Nanobody mutations at an interface with CbpM

The target is CbpM, a chaperone modulatory protein from Gammaproteobacteria. Its binding site combines helical surfaces with a loop and mixes acidic side chains with nonpolar ones.

Target sequence: MDIHITLQEVCSSTGLSRETVIDIVDHGIVEPQGDRPELWRFDDQCLCIVQRARRLREDLELNWQGIALVIELLEHRDRLKTENEALLRRLQRFDSHQS

Starting nanobody: QVQLVESGGGPVEAGGSLRLSCAASGRTFGIYNMAWFRQAPGKEREFLSVLSWVTGRTSIADSVKGRFTMSRDPAKITVYLQMNGLKPEDTAVYYCAASTLPRLVAGRRERYYDDWGQGTQVTVSS

This is the structural model for those sequences.
């Protein structure tokens, strides 16, 4: 599900200029559906990532490439946490059997 | 600038295997993604796979999943494409590409790649 909002709606929701949102997309921070800015559709995940990018820019004064790297590393960390939790659940099943 | 050199292409029989290599040299510090694309005669360039140099994760196009695997040499800036179960429709020029963008999800689009190799020909015969 499934908010599918336009570039203009992202700008209104975030307070970012059109050029800034285009820069965010051009740096690969988000990948909306659509081939051109006037056709872009952003889902909830895209909007969350744009908001995080805005906060990182404001708080840390990083350039967009640095923000892209931070976001990639945070997503990787979250993936590793999920895998670690899954592995711990498998180990708990073995511990329960033996205890 | 970054220079990319592909190798390992050539003729191969259907059902066979090839391993392509791509070595990067020059100003390689800022490379975050490396990818493989291919272009068959008369067709548009097709994404095959991308590897994040930061995390080591890969993403592979559905059309070749299960047959092609991308990997890297941890000691140098080199990526590989292992191609198994080759079919005549895999005949194409295979290109290596590199990007300074650190986002794996962006790596499916050729417009995000700044540097490209000259390509290596793979020809699969019946």
């Amino acid at each position: 599900m499934d908010i599918h909002i336009t570039l203009q709606e992202v700008c209104s929701s975030t307070g970012l200029s059109r050029e800034t949102v285009i820069d965010i997309v051009d740096h690969g921070i988000v990948e909306p559906q659509g081939d051109r800015p006037e056709l872009w559709r952003f889902d909830d995940q895209c909007l969350c990532i744009v908001q995080r990018a805005r906060r990182l820019r404001e708080d840390l004064e990083l350039n967009w490439q640095g923000i892209a790297l931070v976001i990639e590393l945070l997503e990787h960390r979250d993936r590793l946490k999920t895998e670690n939790e899954a592995l711990l659940r498998r180990l708990q099943r073995f511990d329960s059997h033996q205890s | 600038q970054v220079q990319l050199v592909e190798s390992g292409g050539g003729p191969v029989e259907a059902g066979g295997s090839l391993r392509l290599s791509c070595a990067a040299s020059g100003r390689t510090f800022g490379i975050y993604n490396m990818a493989w694309f291919r272009q068959a005669p008369g067709k548009e360039r097709e994404f095959l796979s991308v590897l994040s140099w930061v995390t080591g994760r890969t993403s592979i196009a559905d059309s070749v999943k299960g047959r092609f695997t991308m990997s890297r040499d941890p000691a140098k800036i080199t990526v590989y494409l292992q191609m198994n179960g080759l079919k005549p429709e895999d005949t194409a020029v295979y290109y290596c590409a590199a990007s300074t963008l650190p986002r794996l999800v962006a790596g499916r689009r050729e417009r995000y790649y700044d540097d490209w190799g000259q390509g290596t020909q793979v020809t699969v015969s019946s």

Numbering runs sequentially along each chain, without an antibody scheme. The site lies mainly within target Val25 to Pro32 and the helix from Gln65 to Arg79. All structures here are modelled, and every effect on binding is judged from a prediction, not measured. Each mutant is made from and compared with the reference, the best binder so far.

1. Q: What does p.Leu101Gln do in the binder's CDR3 loop? A: Predicted affinity is about unchanged, and the starting design remains the reference. Leucine rests against target His27, whereas glutamine only grazes His27 and Gly28, and binder Arg103 loses a hydrogen bond to the target's Gly28 backbone. The leucine's nonpolar contact appears dispensable.

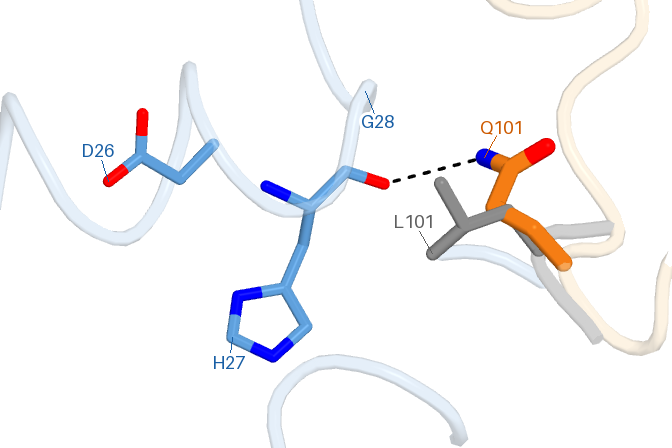
The p.Leu101Gln site, with the old side chain gray, the new one orange, and target Asp26, His27 and Gly28 blue. Each close-up shows one of several predicted models, with close polar atoms joined by dashes; a bond that most other predictions lack is treated as absent in the text.

2. Q: How does the CDR3 pair p.Leu101Gln/p.Tyr112Phe fare? A: The modelled interface improves, and this becomes the reference. Binder Gln101 still only brushes target His27. Without the hydroxyl, binder residue 112 gives up hydrogen bonds to target Glu31 and the Val25 backbone and lies against Asp26, His27 and Gly28. Binder Arg111 now bonds to that Val25 backbone, and binder Arg103 reaches target Ile71. Since the glutamine alone is neutral, the gain points to phenylalanine, whose plain ring may sit better on this stretch.

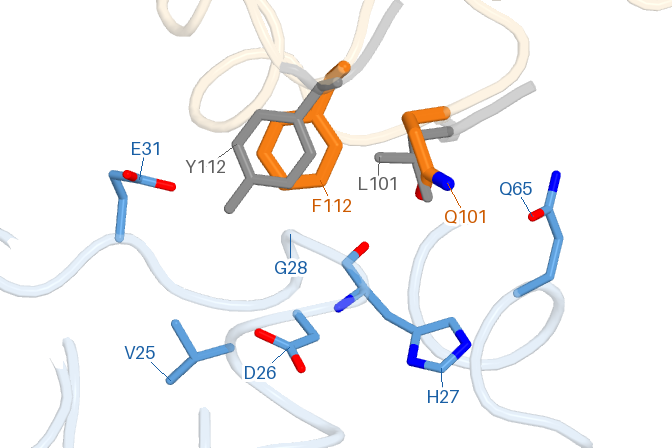
Mutations p.Leu101Gln/p.Tyr112Phe with target Val25 to Gly28, Glu31 and Gln65.

3. Q: What follows from p.Thr55Ser in CDR2? A: Predicted affinity rises, and serine joins the reference. Both side chains contact target His76, but serine lacks a methyl group. Binder Val54 gains contact with target Glu72, while binder Arg57 leaves His76. The smaller residue may let CDR2 settle more comfortably against the helix.

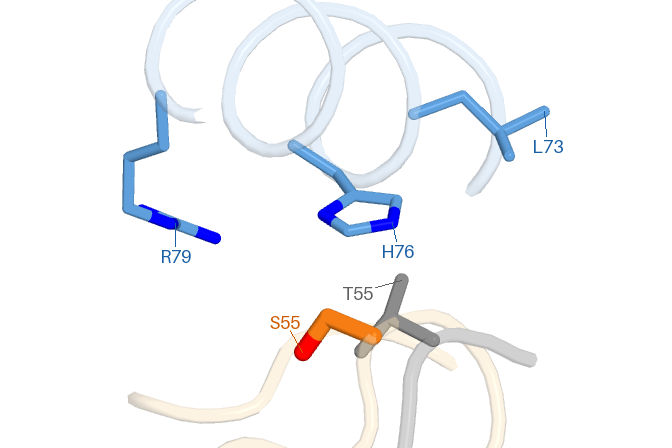
Mutation p.Thr55Ser beside target Leu73, His76 and Arg79.

4. Q: What about the same exchange in CDR3, p.Thr100Ser? A: The prediction is essentially level, so the reference keeps threonine. Either residue hydrogen-bonds to target Gln65 through its own backbone, which probably explains why the methyl group matters little.

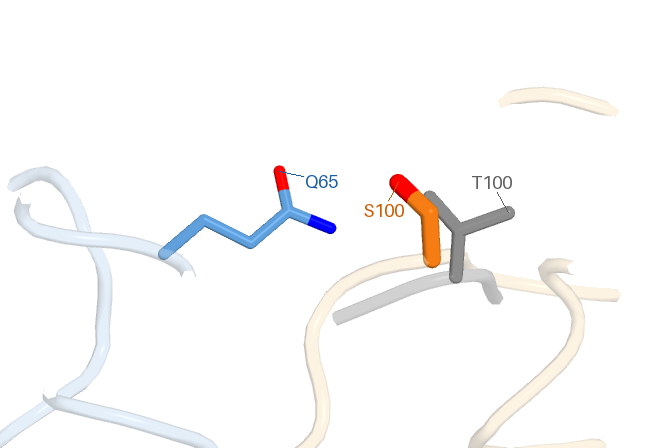
Mutation p.Thr100Ser beside target Gln65.

5. Q: How does p.Tyr32Asn in CDR1 affect the design? A: It comes out far behind in the prediction and is dropped. Binder Tyr32 leans on target Leu69; with asparagine, the binder cannot be placed reliably. A short polar amide presumably cannot cover the leucine as an aromatic ring does.

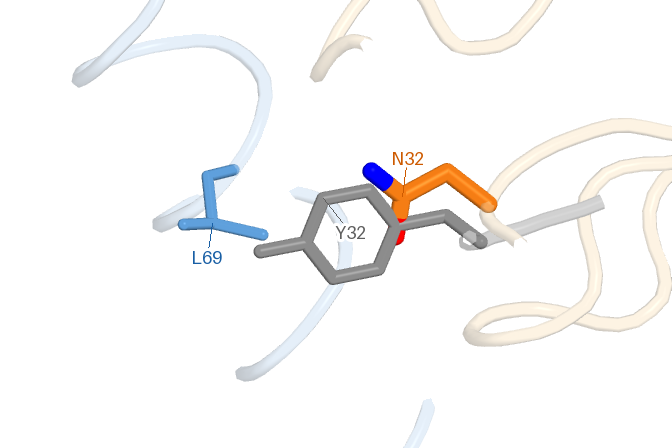
Mutation p.Tyr32Asn with target Leu69.

6. Q: What is the effect of p.Val54Ile/p.Phe112Tyr? A: Predicted affinity holds about steady, and the reference stays. Binder residue 54 keeps target Glu72 and trades Leu73 for His76. Binder Tyr112 hydrogen-bonds to the target backbone at Val25 and Asp26 but leaves His27. Binder Arg109 and Arg111 gain polar contacts, while other contacts go, including that of binder Arg103 with target Ile71. Gains and losses may cancel.

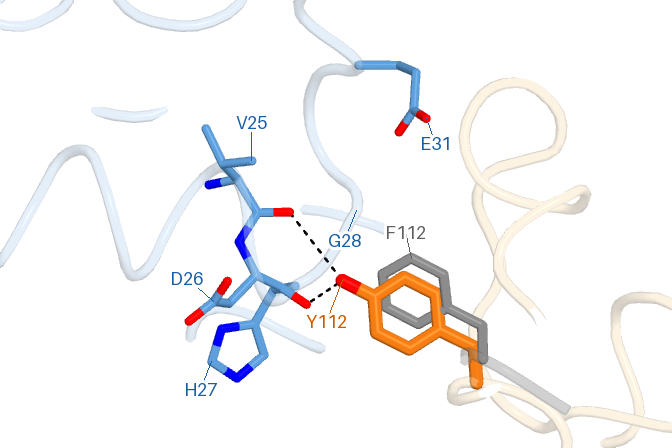
Mutation p.Phe112Tyr with target Val25 to Gly28 and Glu31.

7. Q: Where does p.Arg57Ser/p.Val105Thr leave the binder? A: Predicted affinity falls, and neither mutation is kept. Binder Arg57 lies against target Arg79 despite their shared positive charge, and serine scarcely reaches it. Binder residue 105 loses its faint contact with target Gly28, Ile29 and Glu31, and binder Arg103 comes off Gly28. Lost packing may outweigh any relief from repulsion, though either mutation could be responsible.

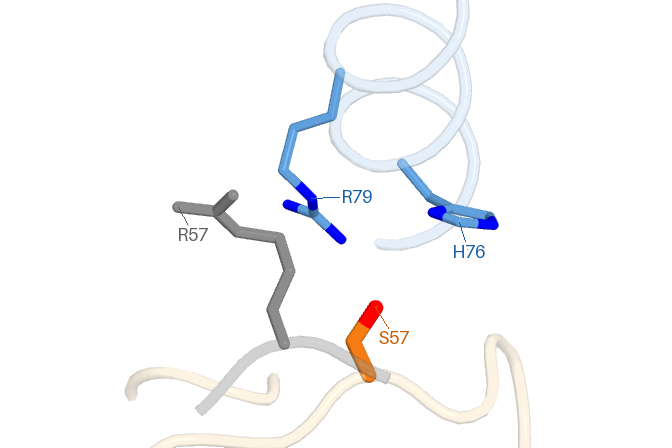
Mutation p.Arg57Ser near target His76 and Arg79.

8. Q: What happens with p.Ser55Leu in CDR2? A: The modelled interface deteriorates sharply, so serine stays. Leucine touches target Glu72 as well as His76, but binder Val54 loses target Glu72 and Leu73, and binder Ala106 loses target Glu31. Given serine's advantage over threonine, bulk here seems to push neighbouring residues out of place.

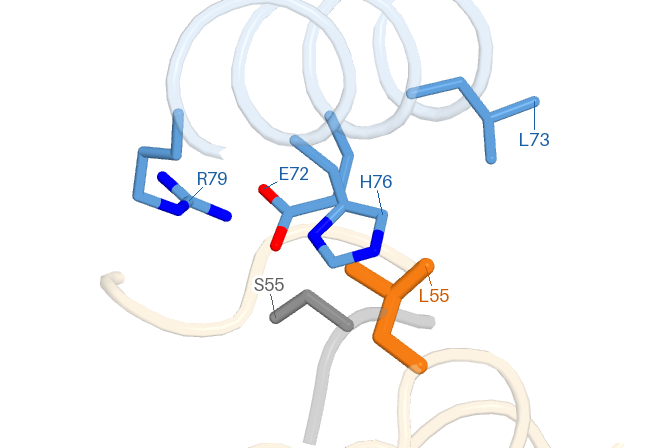
Mutation p.Ser55Leu with target Glu72, Leu73, His76 and Arg79.

9. Q: How does p.Ala106Glu/p.Arg109Gly in CDR3 compare? A: Predicted affinity falls steeply, and the pair is discarded. Binder Ala106 sits against target Gly28 and Glu31, and binder Arg109 forms a salt bridge with that glutamate. The mutant removes the bridge and puts a negative charge beside Glu31, a likely penalty despite a new backbone hydrogen bond there. Binder Leu104 also loses its bond to target Glu72. The two mutations' shares are unresolved.

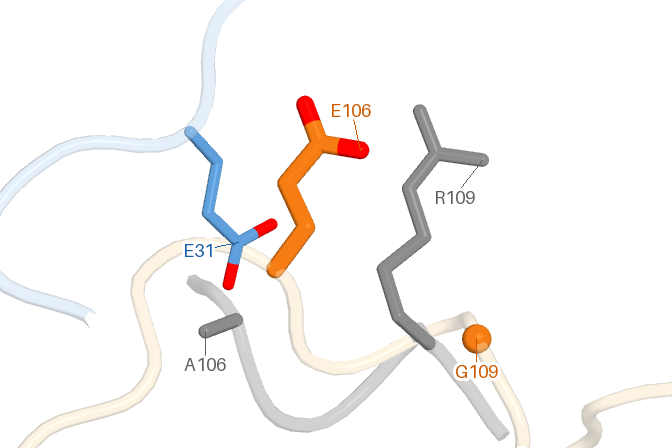
Mutations p.Ala106Glu/p.Arg109Gly near target Glu31, with the old binder overlaid on the new pose.

10. Q: What comes of p.Leu104Thr/p.Phe112Arg? A: This mutant finishes far behind in the prediction and is set aside. In the reference, the binder's Leu104 backbone bonds to target Glu72, and binder Phe112 covers target Asp26 to Gly28. The mutant has no dependable modelled arrangement, so contacts cannot show whether the loss of the ring or the branched threonine matters more.

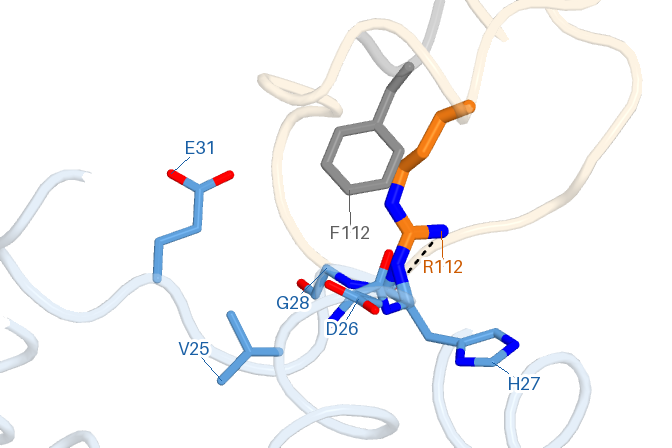
Mutation p.Phe112Arg with target Val25 to Gly28 and Glu31.

11. Q: What does p.Trp53Leu/p.Val54Ile do in CDR2? A: It comes out ahead in the prediction, and both mutations enter the reference. Binder residue 53 has no consistent target contact as either tryptophan or leucine. Binder Ile54 keeps the valine's contact with target Glu72 but loses Leu73. These contacts do not explain the gain, and neither mutation is tested alone.

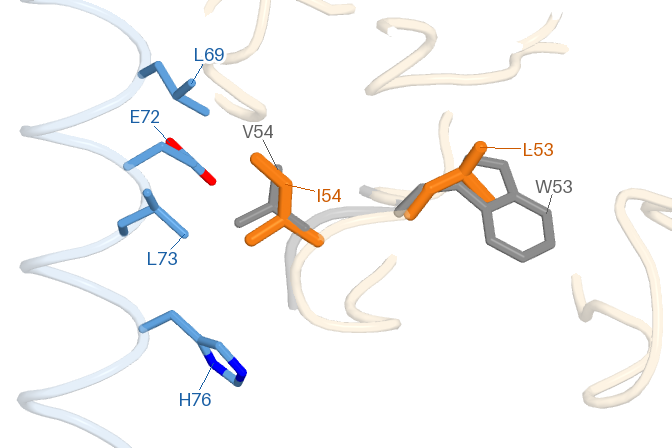
Mutations p.Trp53Leu/p.Val54Ile with target Leu69, Glu72, Leu73 and His76.

12. Q: How does p.Gln101Ser/p.Phe112Tyr turn out? A: Predicted affinity falls a long way, leaving the reference in place. Binder residue 101 only skims the target either way. Tyrosine bonds to the target backbone at Val25, Asp26 and Gly28 but gives up packing against Asp26 and His27. Binder Ile54 and Ala106 lose target Glu72 and Glu31, respectively. Added hydrogen bonds apparently need not repay lost packing, although tyrosine is tolerated in mutant 6 and cannot take sole blame.

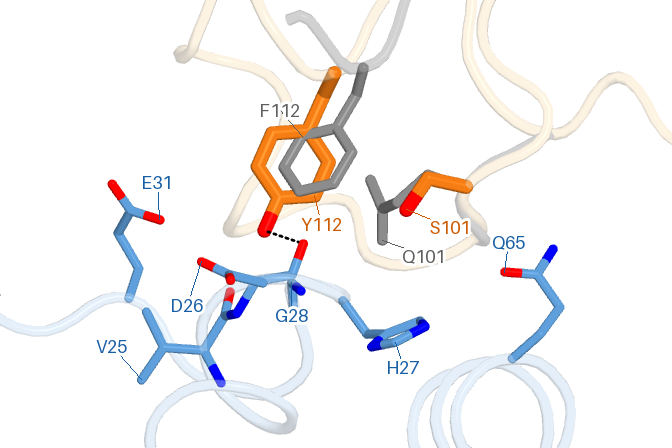
Mutations p.Gln101Ser/p.Phe112Tyr with target Val25 to Gly28, Glu31 and Gln65.

13. Q: What results from p.Pro102Arg/p.Leu104Pro? A: The modelled interface deteriorates severely, and the pair is not retained. Binder Pro102 had rested on target Ala68 and Leu69, with the binder's Leu104 backbone bonded to target Glu72; the mutant's placement is uncertain. Either change could be costly, since arginine brings charge to a nonpolar patch, while proline restricts the backbone and removes its amide hydrogen.

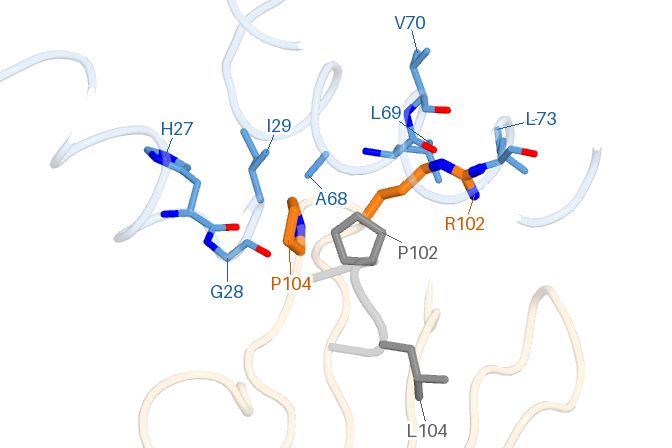
Mutations p.Pro102Arg/p.Leu104Pro overlaid on the earlier design's pose, with target His27 to Ile29, Ala68 to Val70 and Leu73.

14. Q: What is the outcome of p.Arg103Tyr in CDR3? A: There is a large fall in predicted affinity, and arginine stays. Binder Arg103 spans both parts of the site: it contacts target Gly28, Ile29, Ala68 and Ile71, bonds to the Ile29 backbone, and forms salt bridges with Glu72 and Glu75. Tyrosine yields no trustworthy pose, plausibly because a rigid, neutral ring supplies neither the flexible reach nor the charge.

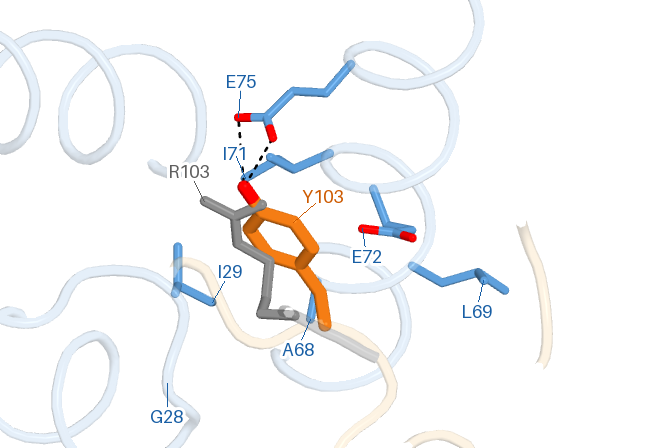
Mutation p.Arg103Tyr among target Gly28, Ile29, Ala68, Ile71, Glu72 and Glu75.

15. Q: How does the charge reversal p.Arg57Glu fare? A: It comes out behind in the prediction and is not adopted. Glutamate replaces the like-charge pairing at target Arg79 with a salt bridge, and hydrogen-bonds to target His76. However, it also approaches negative target Glu72, which binder Ile54 stops touching. The acidic surroundings may cost more than the new bridge returns.

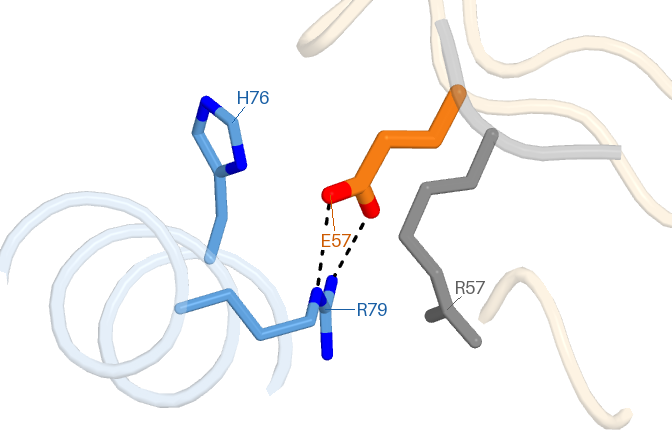
Mutation p.Arg57Glu near target His76 and Arg79.

16. Q: What happens with p.Val105Asp/p.Phe112Trp? A: Predicted affinity falls markedly, so the reference is unchanged. Aspartate loses the valine's light contact with target Gly28 and Glu31. Tryptophan still covers target Asp26 to Gly28 and adds a hydrogen bond to Glu31, but binder Arg103 comes away from target Gly28 and Ile71, and binder Arg111 loses its bond to target Asp26. The larger ring, the added negative charge, or both may unsettle CDR3.

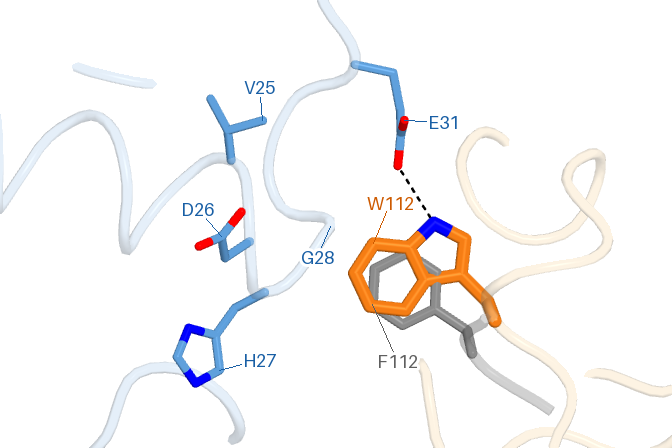
Mutation p.Phe112Trp with target Val25 to Gly28 and Glu31.

17. Q: What effect does p.Gln101Gly/p.Val105Ile have? A: The modelled interface deteriorates greatly, and both mutations are dropped. Binder Gln101 and Val105 make only glancing target contacts, yet the mutant cannot be positioned with confidence. Direct contacts do not explain this; glycine's flexibility or isoleucine's bulk might alter the loop's shape.

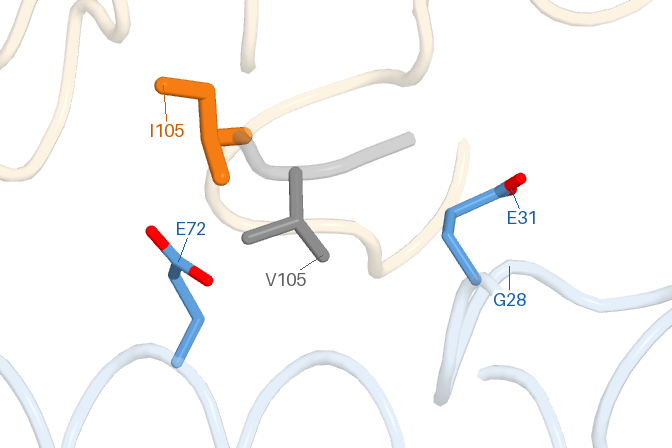
Mutation p.Val105Ile overlaid on the earlier design's pose, with target Gly28, Glu31 and Glu72.

18. Q: How does p.Ser55Asp/p.Pro102Ile compare? A: The prediction puts it far behind, and the reference stands. Binder Ser55 had touched target His76, and binder Pro102 target Ala68 and Leu69, but no reliable complex emerges for the mutant. Aspartate may be repelled by target Glu72, or CDR3 may need proline's rigidity; the pair cannot distinguish these.

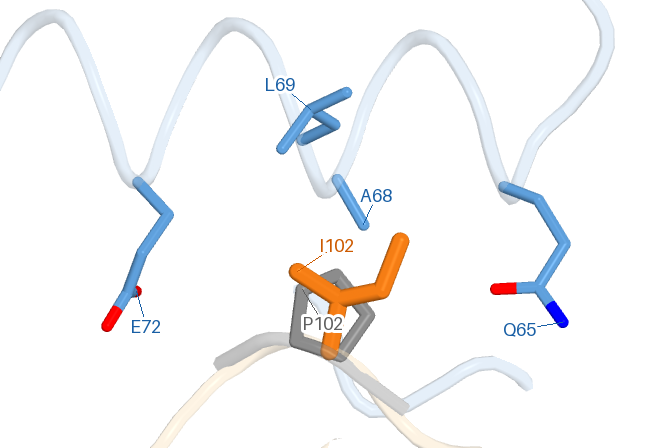
Mutation p.Pro102Ile with target Gln65, Ala68, Leu69 and Glu72.

The best design overall is mutant 11, which carries p.Trp53Leu/p.Val54Ile/p.Thr55Ser/p.Leu101Gln/p.Tyr112Phe. It comes out far ahead of the starting nanobody in the prediction, with a confidently modelled interface.

Final sequence: QVQLVESGGGPVEAGGSLRLSCAASGRTFGIYNMAWFRQAPGKEREFLSVLSLISGRTSIADSVKGRFTMSRDPAKITVYLQMNGLKPEDTAVYYCAASTQPRLVAGRRERFYDDWGQGTQVTVSS

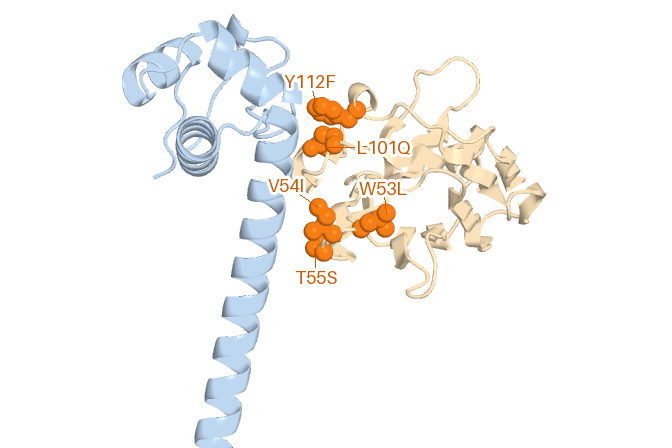
The whole final complex, with the target pale blue, the binder pale orange, and side chains that differ from the start as orange spheres.

Against CbpM, the predictions favor a binder whose CDR3 brings positive charge to the target's glutamates: binder Arg103 to Glu72 and Glu75, and binder Arg109 to Glu31. They favor an aromatic binder Tyr32 on target Leu69 and phenylalanine at binder position 112 over target Asp26 to Gly28. Compact binder Pro102 and Ala106 add packing, though they are changed only in paired mutants. The binder's backbone at positions 100 and 104 bonds to target Gln65 and Glu72, and binder Arg111 bonds to the target backbone at Val25 and Asp26. In the binder's CDR2, the preference is for Leu53 and Ile54 together, a small serine at 55, and arginine retained at 57.

The predictions argue against bulk at binder position 55, against giving up the Tyr32 ring or the Arg103 side chain, and, more tentatively, against adding acidic residues or moving proline and glycine into or out of CDR3. An extra hydrogen bond or salt bridge does not reliably raise predicted affinity when neighbouring packing is lost.